Designing a minibinder against a DUF1572 domain protein

The target was a DUF1572 domain-containing protein from Planctomycetales.

Target sequence: MRISTSAIDPTSNNEWNTKMSELSDAVVVTINENFDEAMKKIRHCLDQLNDEQIWWRPQEGMNSIGNLLLHLSGNVTQWIMAGIGGEPDNRDRPGEFSADGVMNKSELIDRLQNTVNVAKQTLNEVPESELLSPRKIQAFETHVLGAALHVVSHFHGHMQEIIWLTRSQLGADYSFEWAPKTPEQGA

Starting binder sequence: SSSDAEAVEAILRFAERAAEDGSRRDMKAALLLLALFYLRLDRESDDDDAEGFFAYRIMFNVDDMDPDQIADAIERLSERLRARLS

Here is the predicted structure of the unmutated complex.
């Protein structure tokens, strides 16, 4: 049985489709650029640290920067590539937090960068019609948009934690990515 | 830019539809998207970054907000975004 096209306003459908396309474009651009900004800040931290500092824990039972980098790679893979993209989910979450000295700085950042690159590809390939499609990830019920926003927000949260761990180790030796000049610095 | 202004308006139309539908999930998504969009625009601002902290406070507390708090936050963020882009 077909529903008559006279019961549907063609102009209204065209306006909705145009507005959905605009929303989808805003989502992809915003999320992907926030991934890139977080990666830039993480690299700025790692450029100032050696491998021992990467695996340093402030106290027994707390996480190192190395743990957080593995955790970010696992979280992004599980939520975006598996949860949104349909890839197999082989995450070893306990291994992310128990790891100690298993990878050097270059290996950690290269793994995370590759993870982010694949995640951005996955998001770029989501059809606009799928943006609000339901998803169930780690027992949370959401949709594609909600899952992507959760992951980027979580990524930024741990990026701030990595900055804090870097500054706590370097103190006055920490080099800010951007800082205003003071009269003392200009003399 | 005009494309940034168009993006903000698209997000706000999504938020309005979410409110009309009573979809708290979609209102949260709209709020998070606005906060991330604001953070994206703010990353080249001066060290007077009180507004960057504003976006992060929303991002980290959204799950504890009731619908009225979400709507108020959307309004406040939209005002800041429109002012930044005007």
């Amino acid at each position: 049985m077909r529903i008559s096209t006279s019961a549907i306003d063609p102009t209204s459908n065209n306006e909705w489709n145009t507005k959905m396309s605009e929303l989808s474009d805003a989502v992809v651009v915003t999320i992907n650029e926030n991934f890139d900004e977080a990666m830039k800040k993480i690299r700025h931290c790692l450029d100032q640290l050696n491998d021992e500092q990467i695996w340093w824990r402030p106290q027994e039972g707390m996480n190192s920067i190395g743990n957080l980098l593995l955790h970010l790679s696992g979280n992004v893979t599980q939520w975006i590539m598996a949860g949104i993209g349909g890839e197999p989910d082989n995450r070893d979450r306990p291994g992310e937090f128990s790891a100690d000295g298993v990878m050097n700085k270059s290996e950690l950042i290269d793994r995370l960068q590759n993870t982010v690159n694949v995640a951005k590809q996955t998001l770029n390939e989501v059809p606009e019609s799928e943006l609000l499609s339901p998803r169930k990830i780690q027992a949370f019920e959401t949709h594609v948009l909600g899952a992507a926003l959760h992951v980027v927000s979580h990524f930024h949260g741990h990026m701030q934690e990595i900055i804090w761990l870097t500054r706590s180790q370097l103190g006055a030796d920490y080099s800010f990515e951007w800082a205003p000049k003071t009269p003392e610095q200009g003399a | 830019s005009s494309s940034d202004a168009e993006a903000v308006e698209a997000i706000l139309r999504f938020a309005e539809r979410a409110a009309e539908d009573g979809s708290r999930r979609d209102m949260k998504a709209a709020l998070l998207l606005l906060a991330l969009f604001y953070l994206r625009l703010d990353r080249e601002s001066d060290d007077d970054d009180a507004e960057g902290f504003f976006a992060y406070r929303i991002m980290f507390n959204v799950d504890d907000m009731d619908p009225d708090q979400i709507a108020d936050a959307i309004e406040r963020l939209s005002e800041r975004l429109r002012a930044r882009l005007s």

All structures and binding outcomes described here were computed rather than measured.

Trial 1. D26N+A29I+L36V+R43Y was predicted to be strongly deleterious relative to the starting design, which was kept. On binder helix 2, D26 had hydrogen-bonded to target H143, A29 had rested against target L145, and L36 against target N34 and V152. Binder loop residue R43 had formed a salt bridge with target E33. The variant could not be placed reliably, so the lost charge and altered packing were only possible causes.

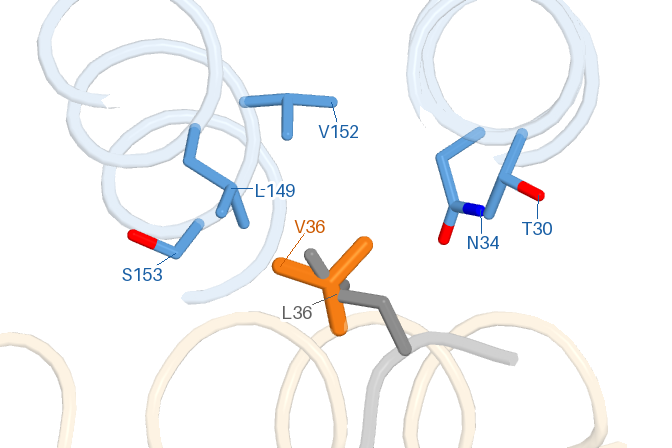
Binder L36V near target N34, L149 and V152, with the old side chain gray, the new one orange and target residues blue. Only one of the repeated predictions is pictured each time, with dashes for its possible hydrogen bonds; the text goes by what most predictions agree on, which may be fewer bonds.

Trial 2. A7V+R17I+S45M was predicted to be neutral and was not retained. On binder helix 1, V7 and I17 kept their predecessors' contacts with target A26 and W16, while in the loop M45 lost a marginal contact with target W178. The pose shifted and added some packing elsewhere, but the more hydrophobic side chains brought no evident benefit.

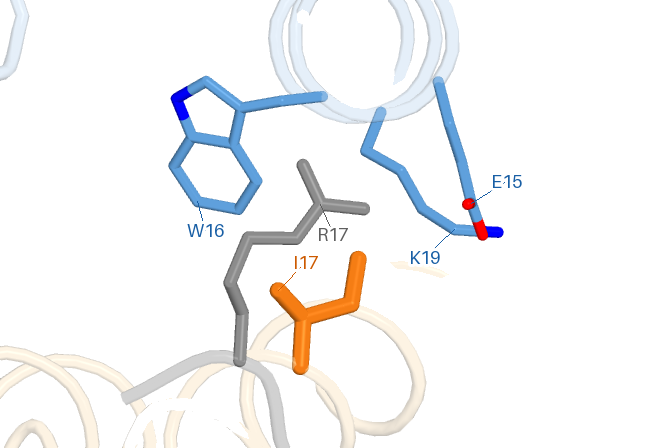
Binder R17I beside target E15, W16 and K19.

Trial 3. For A10M+R13H+R25Q+L32F, the predicted effect was strongly negative, and no credible pose emerged. Binder A10 had touched target E22, R13 had formed a salt bridge with that glutamate, and R25 and L32 had lain against target H143 and L149. Mostly uncharged histidine would replace the salt bridge poorly, and extra bulk at 10 or 32 may have crowded the interface.

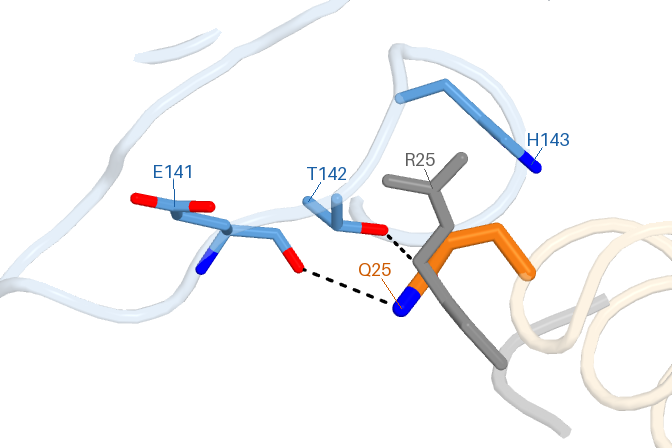
Binder R25Q beside target E141, T142 and H143.

Trial 4. I11V+A29H+L39F was predicted to bind much more weakly. Binder H29 gained a hydrogen bond to target H143 and reached G146 and L149, but the pose moved. Binder position 11 gave up target A26 and only grazed L23, position 39 left target H156 and only grazed N34, and the bridge from binder R13 to target E22 broke. A local gain apparently could not make up for a disturbed fit elsewhere.

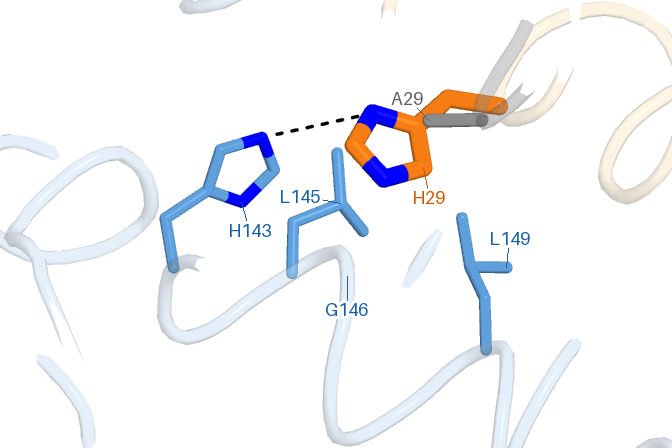
Binder A29H among target H143, L145, G146 and L149.

Trial 5. A29S+E44K+Q69E was predicted to be beneficial and became the best design so far. Binder S29 preserved the contact with target L145 while adding a small polar group. In the binder loop, K44 made a backbone hydrogen bond with target K41, where E44 had had no lasting contact. Position 69, on binder helix 4, stayed off the interface. The new bond may have helped, although none of these replacements was tested alone.

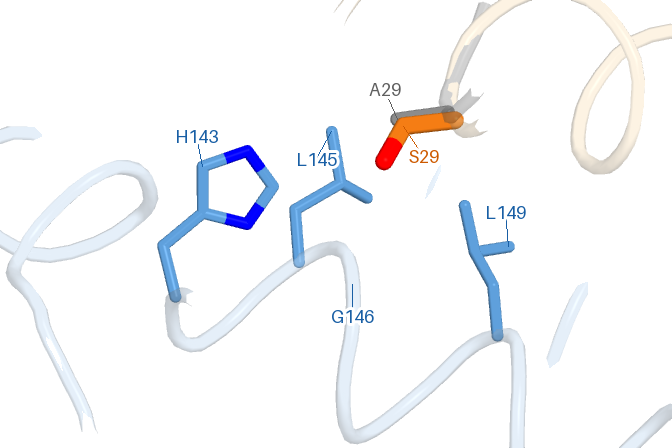
Binder A29S near target H143, L145, G146 and L149.

Trial 6. R17K+R25E+M59L was predicted to be neutral, leaving the trial 5 design in place. Binder K17 still lay against target W16, and L59 on helix 3 kept target S153 and added H156. Binder E25 stayed against target H143 and gained a hydrogen bond to T142. The tolerated charge reversal suggested that position 25 did not need a positive side chain.

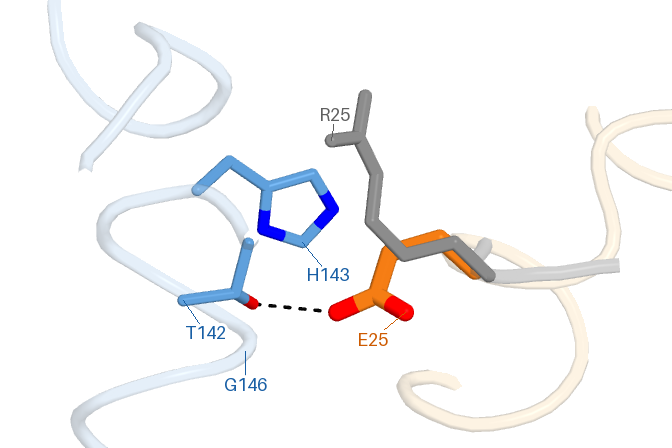
Binder R25E next to target T142, H143 and G146.

Trial 7. R25V+S45A+D46S+R80L left predicted binding essentially unchanged and was set aside. Binder V25 maintained the contact with target H143, and position 80 remained off the interface. In the best design so far, binder S45 had touched target W178, while D46 had lain against target I163, Y174 and F176 and hydrogen-bonded to Y174 and the E177 backbone. Losing all these loop contacts cost little, so they were probably less important than they looked.

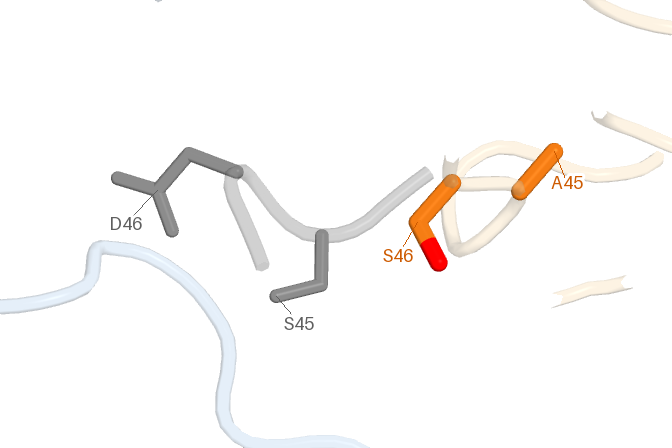
Binder D46S and S45A, with the old binder overlaid on the new pose and no target residue close enough to draw.

Trial 8. A7H+D26T+R40K+D64S was predicted to bind more tightly and became the best design so far. Binder A7 had only brushed target A26, whereas the larger H7 covered both A26 and V29. Binder K40 preserved the salt bridge with target E33, and position 64 remained out of contact. Binder T26 lost the aspartate's hydrogen bond to target H143, but binder S29 now supplied one. Binder L36 also reached target L149, and binder R43 gained a salt bridge with target E37. The benefit may have come from these adjustments together.

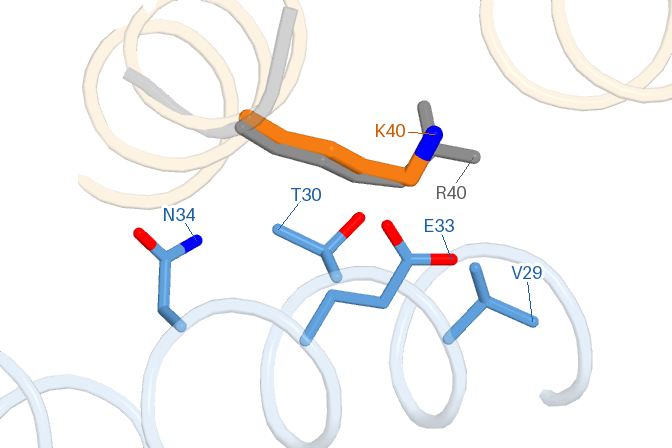
Binder R40K near target V29, T30, E33 and N34.

Trial 9. I11R+F14H+R43K+F60Y was predicted to be strongly deleterious, with no dependable pose. Binder I11 and F14 had covered a nonpolar patch of target A26, L23 and L145, which would suit charged or polar side chains poorly. Binder R43 had hydrogen-bonded to target N34 and the E33 backbone while pairing with E37, a network that lysine might not reproduce. Binder F60 had rested against target G157, where room for a hydroxyl was uncertain.

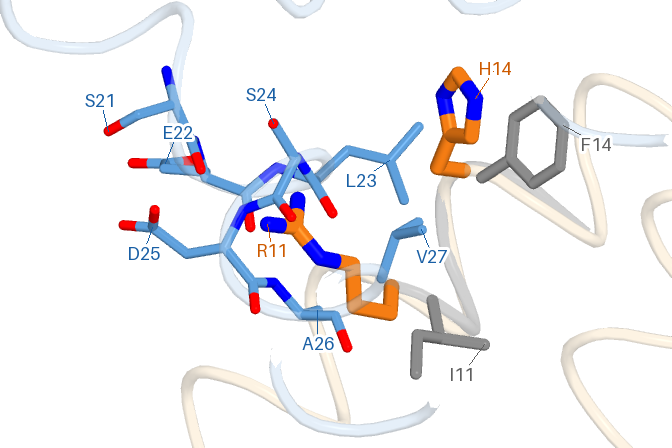
Binder I11R and F14H overlaid on the earlier pose, near target E22, L23, A26 and V27.

Trial 10. The predicted effect of A10Y+R25N+L32N+R43L was again strongly negative, and the binder's placement was unresolved. Binder N32 put a polar amide where leucine had met target L149, L43 could not make the arginine's side-chain bonds, and Y10 added a large ring where alanine had met target E22. These seemed likelier causes than N25, since position 25 had already accepted glutamate and valine.

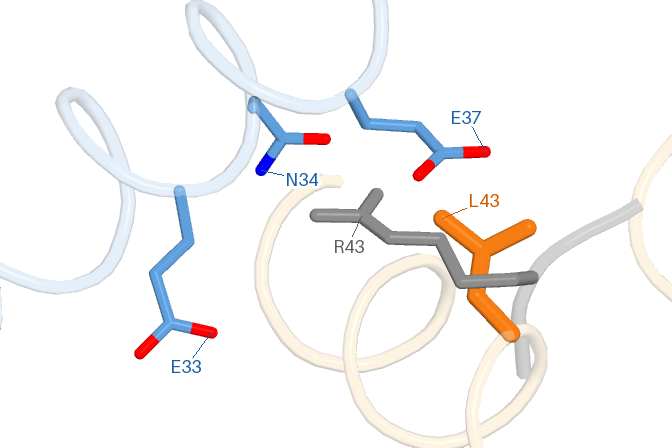
Binder R43L overlaid on the earlier pose, beside target E33, N34 and E37.

Trial 11. L33M+K44R+D46K+D47K was predicted to bind more weakly. Binder M33 kept target V27 and L149 but traded T30 for L145, and binder L36 lost target L149. In the binder loop, R44 lost the bond to target K41, while K46 and K47 let go of the target segment around F176. Because trial 7 had tolerated losing the D46 contacts, the altered helix packing or the added positive charge seemed a more plausible cause.

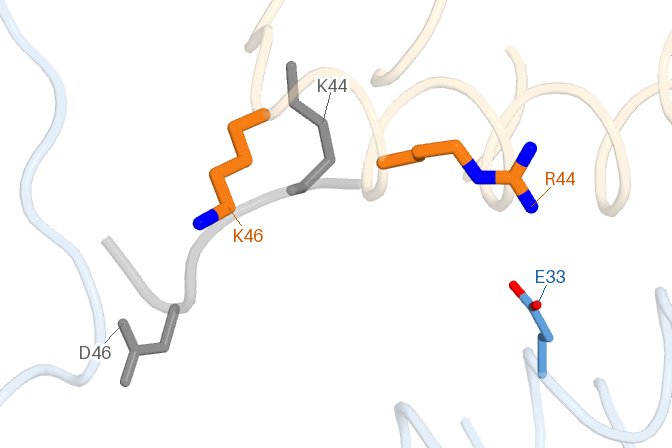
Binder D46K and K44R with target E33, the old binder overlaid on the new pose.

Trial 12. L33S+F37Y+R43M+D47A was predicted to be strongly deleterious. Binder L33 had spanned target V27, T30 and L149, but the small serine reached only V27. Binder M43 still touched target E37 without the arginine's salt bridge or hydrogen bonds. Binder Y37 stayed on target T30, and A47 left target F176. Binder S29 and L36 also lost target L145 and L149, respectively, suggesting that the hydrophobic center had loosened.

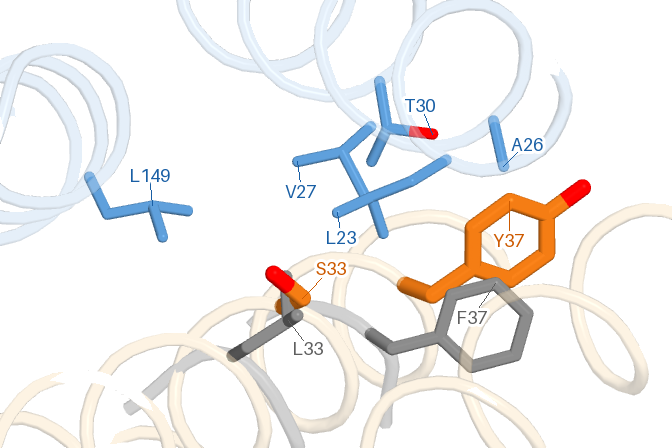
Binder L33S and F37Y facing target L23, A26, V27, T30 and L149.

Trial 13. L32A+L33W+Y56A was predicted to bind far more weakly and yielded no trustworthy complex. Both binder leucines had lain against target L149, so alanine may have left a gap while tryptophan overfilled the adjacent space. On binder helix 3, A56 also lacked the hydroxyl with which tyrosine could hydrogen-bond to target H156 and Q160.

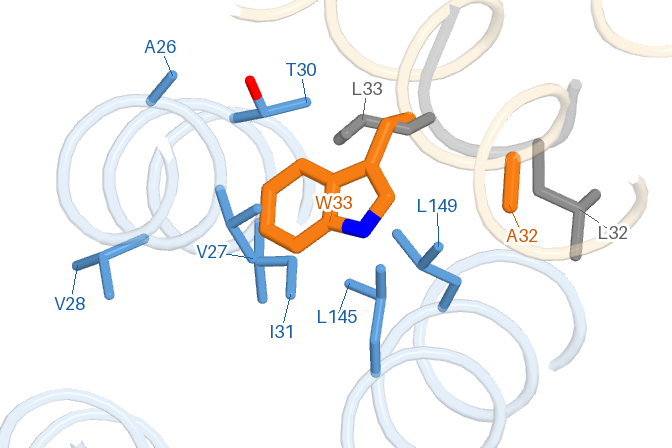
Binder L33W and L32A overlaid on the earlier pose, near target V27, T30, L145 and L149.

Trial 14. F14Q+L36A+K44P had a strongly negative predicted effect, and its pose could not be established. Binder F14 had covered target L23 and L145, and binder L36 had reached target N34, L149 and V152. Glutamine and alanine offered much less nonpolar surface to these sites. Proline may also have distorted the loop where binder K44 had bonded to target K41.

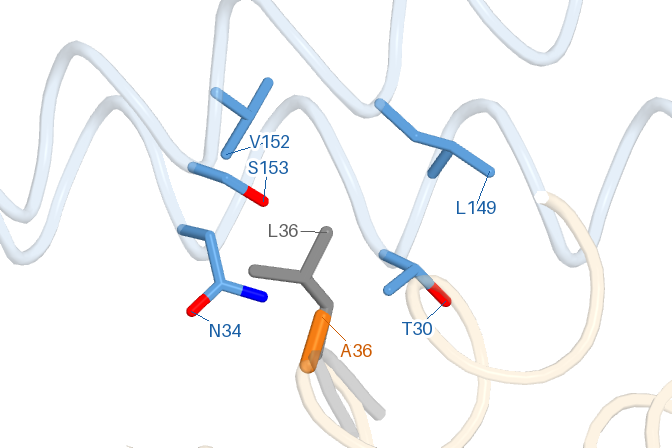
Binder L36A overlaid on the earlier pose, near target N34, L149 and V152.

Trial 15. A10V+R43I+K44L was predicted to be deleterious. Binder V10 extended its contacts from target E22 to T18, L23 and A26. However, binder I43 merely lay against target E37 and K41, without the arginine's polar bonds, and binder L44 lost the bond to target K41. Wider packing on helix 1 apparently did not compensate for putting hydrophobic residues against this charged surface.

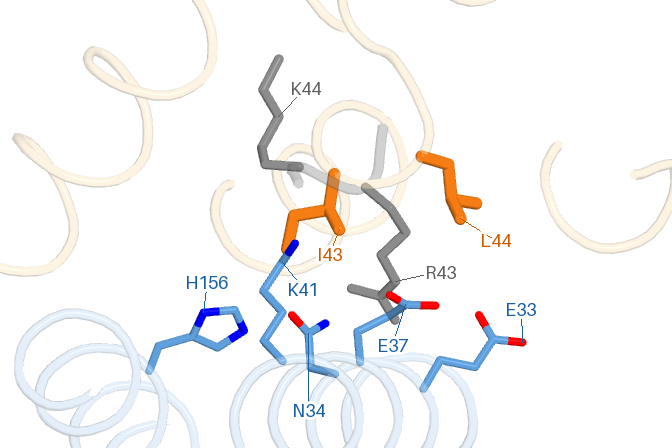
Binder R43I and K44L near target E33, N34, E37, K41 and H156.

Trial 16. T26V+S45E+Y56Q was predicted to be neutral and was not adopted. Binder V26 remained at the margin, near target L132 and H143. Binder E45 lost target W178, Q56 gave up the tyrosine's hydrogen bonds to target H156 and Q160, and binder R25 and K44 also lost their contacts. The contacts did not explain the unchanged outcome, but it suggested that these interactions were dispensable.

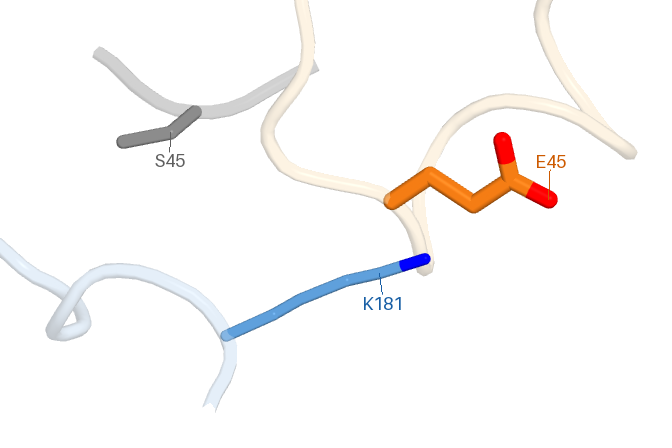
Binder S45E near target K181, with the old binder overlaid on the new pose.

The best design overall came from trial 8 and carried A7H+D26T+A29S+R40K+E44K+D64S+Q69E. It had a confidently modelled interface and was predicted to bind much more tightly than the starting design.

Final binder sequence: SSSDAEHVEAILRFAERAAEDGSRRTMKSALLLLALFYLKLDRKSDDDDAEGFFAYRIMFNVDSMDPDEIADAIERLSERLRARLS

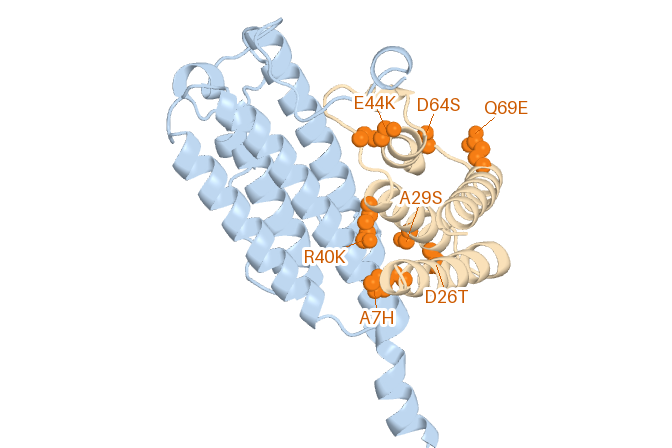
The final complex, with the target pale blue, the binder pale orange and the side chains that differ from the start as orange spheres.

Because replacements always came in groups, the preferences of single positions remained inferences. The predictions favored a hydrophobic center, with binder I11 and F14 on target A26, L23 and L145, and binder L32, L33 and L36 around target V27, T30, L149 and V152. Every variant that altered one of these binder residues fared worse, which argued against shrinking them, enlarging them or making them polar. They also favored a small residue at binder position 29, where serine could reach target H143, alanine at 10, and possibly histidine at 7 to cover target A26 and V29.

Around that center, the predictions favored positive side chains facing the target's glutamates: binder R13 at E22, lysine or arginine at binder position 40 at E33, and binder R43 at E37. No variant lacking R43 held its ground, even with lysine there. Binder positions 17, 25, 26, 45, 56 and 59 tolerated some variation. The changes to avoid were those that disturbed the hydrophobic fit or removed that arginine, along with the cluster of added positive charge in the loop at binder positions 46 and 47.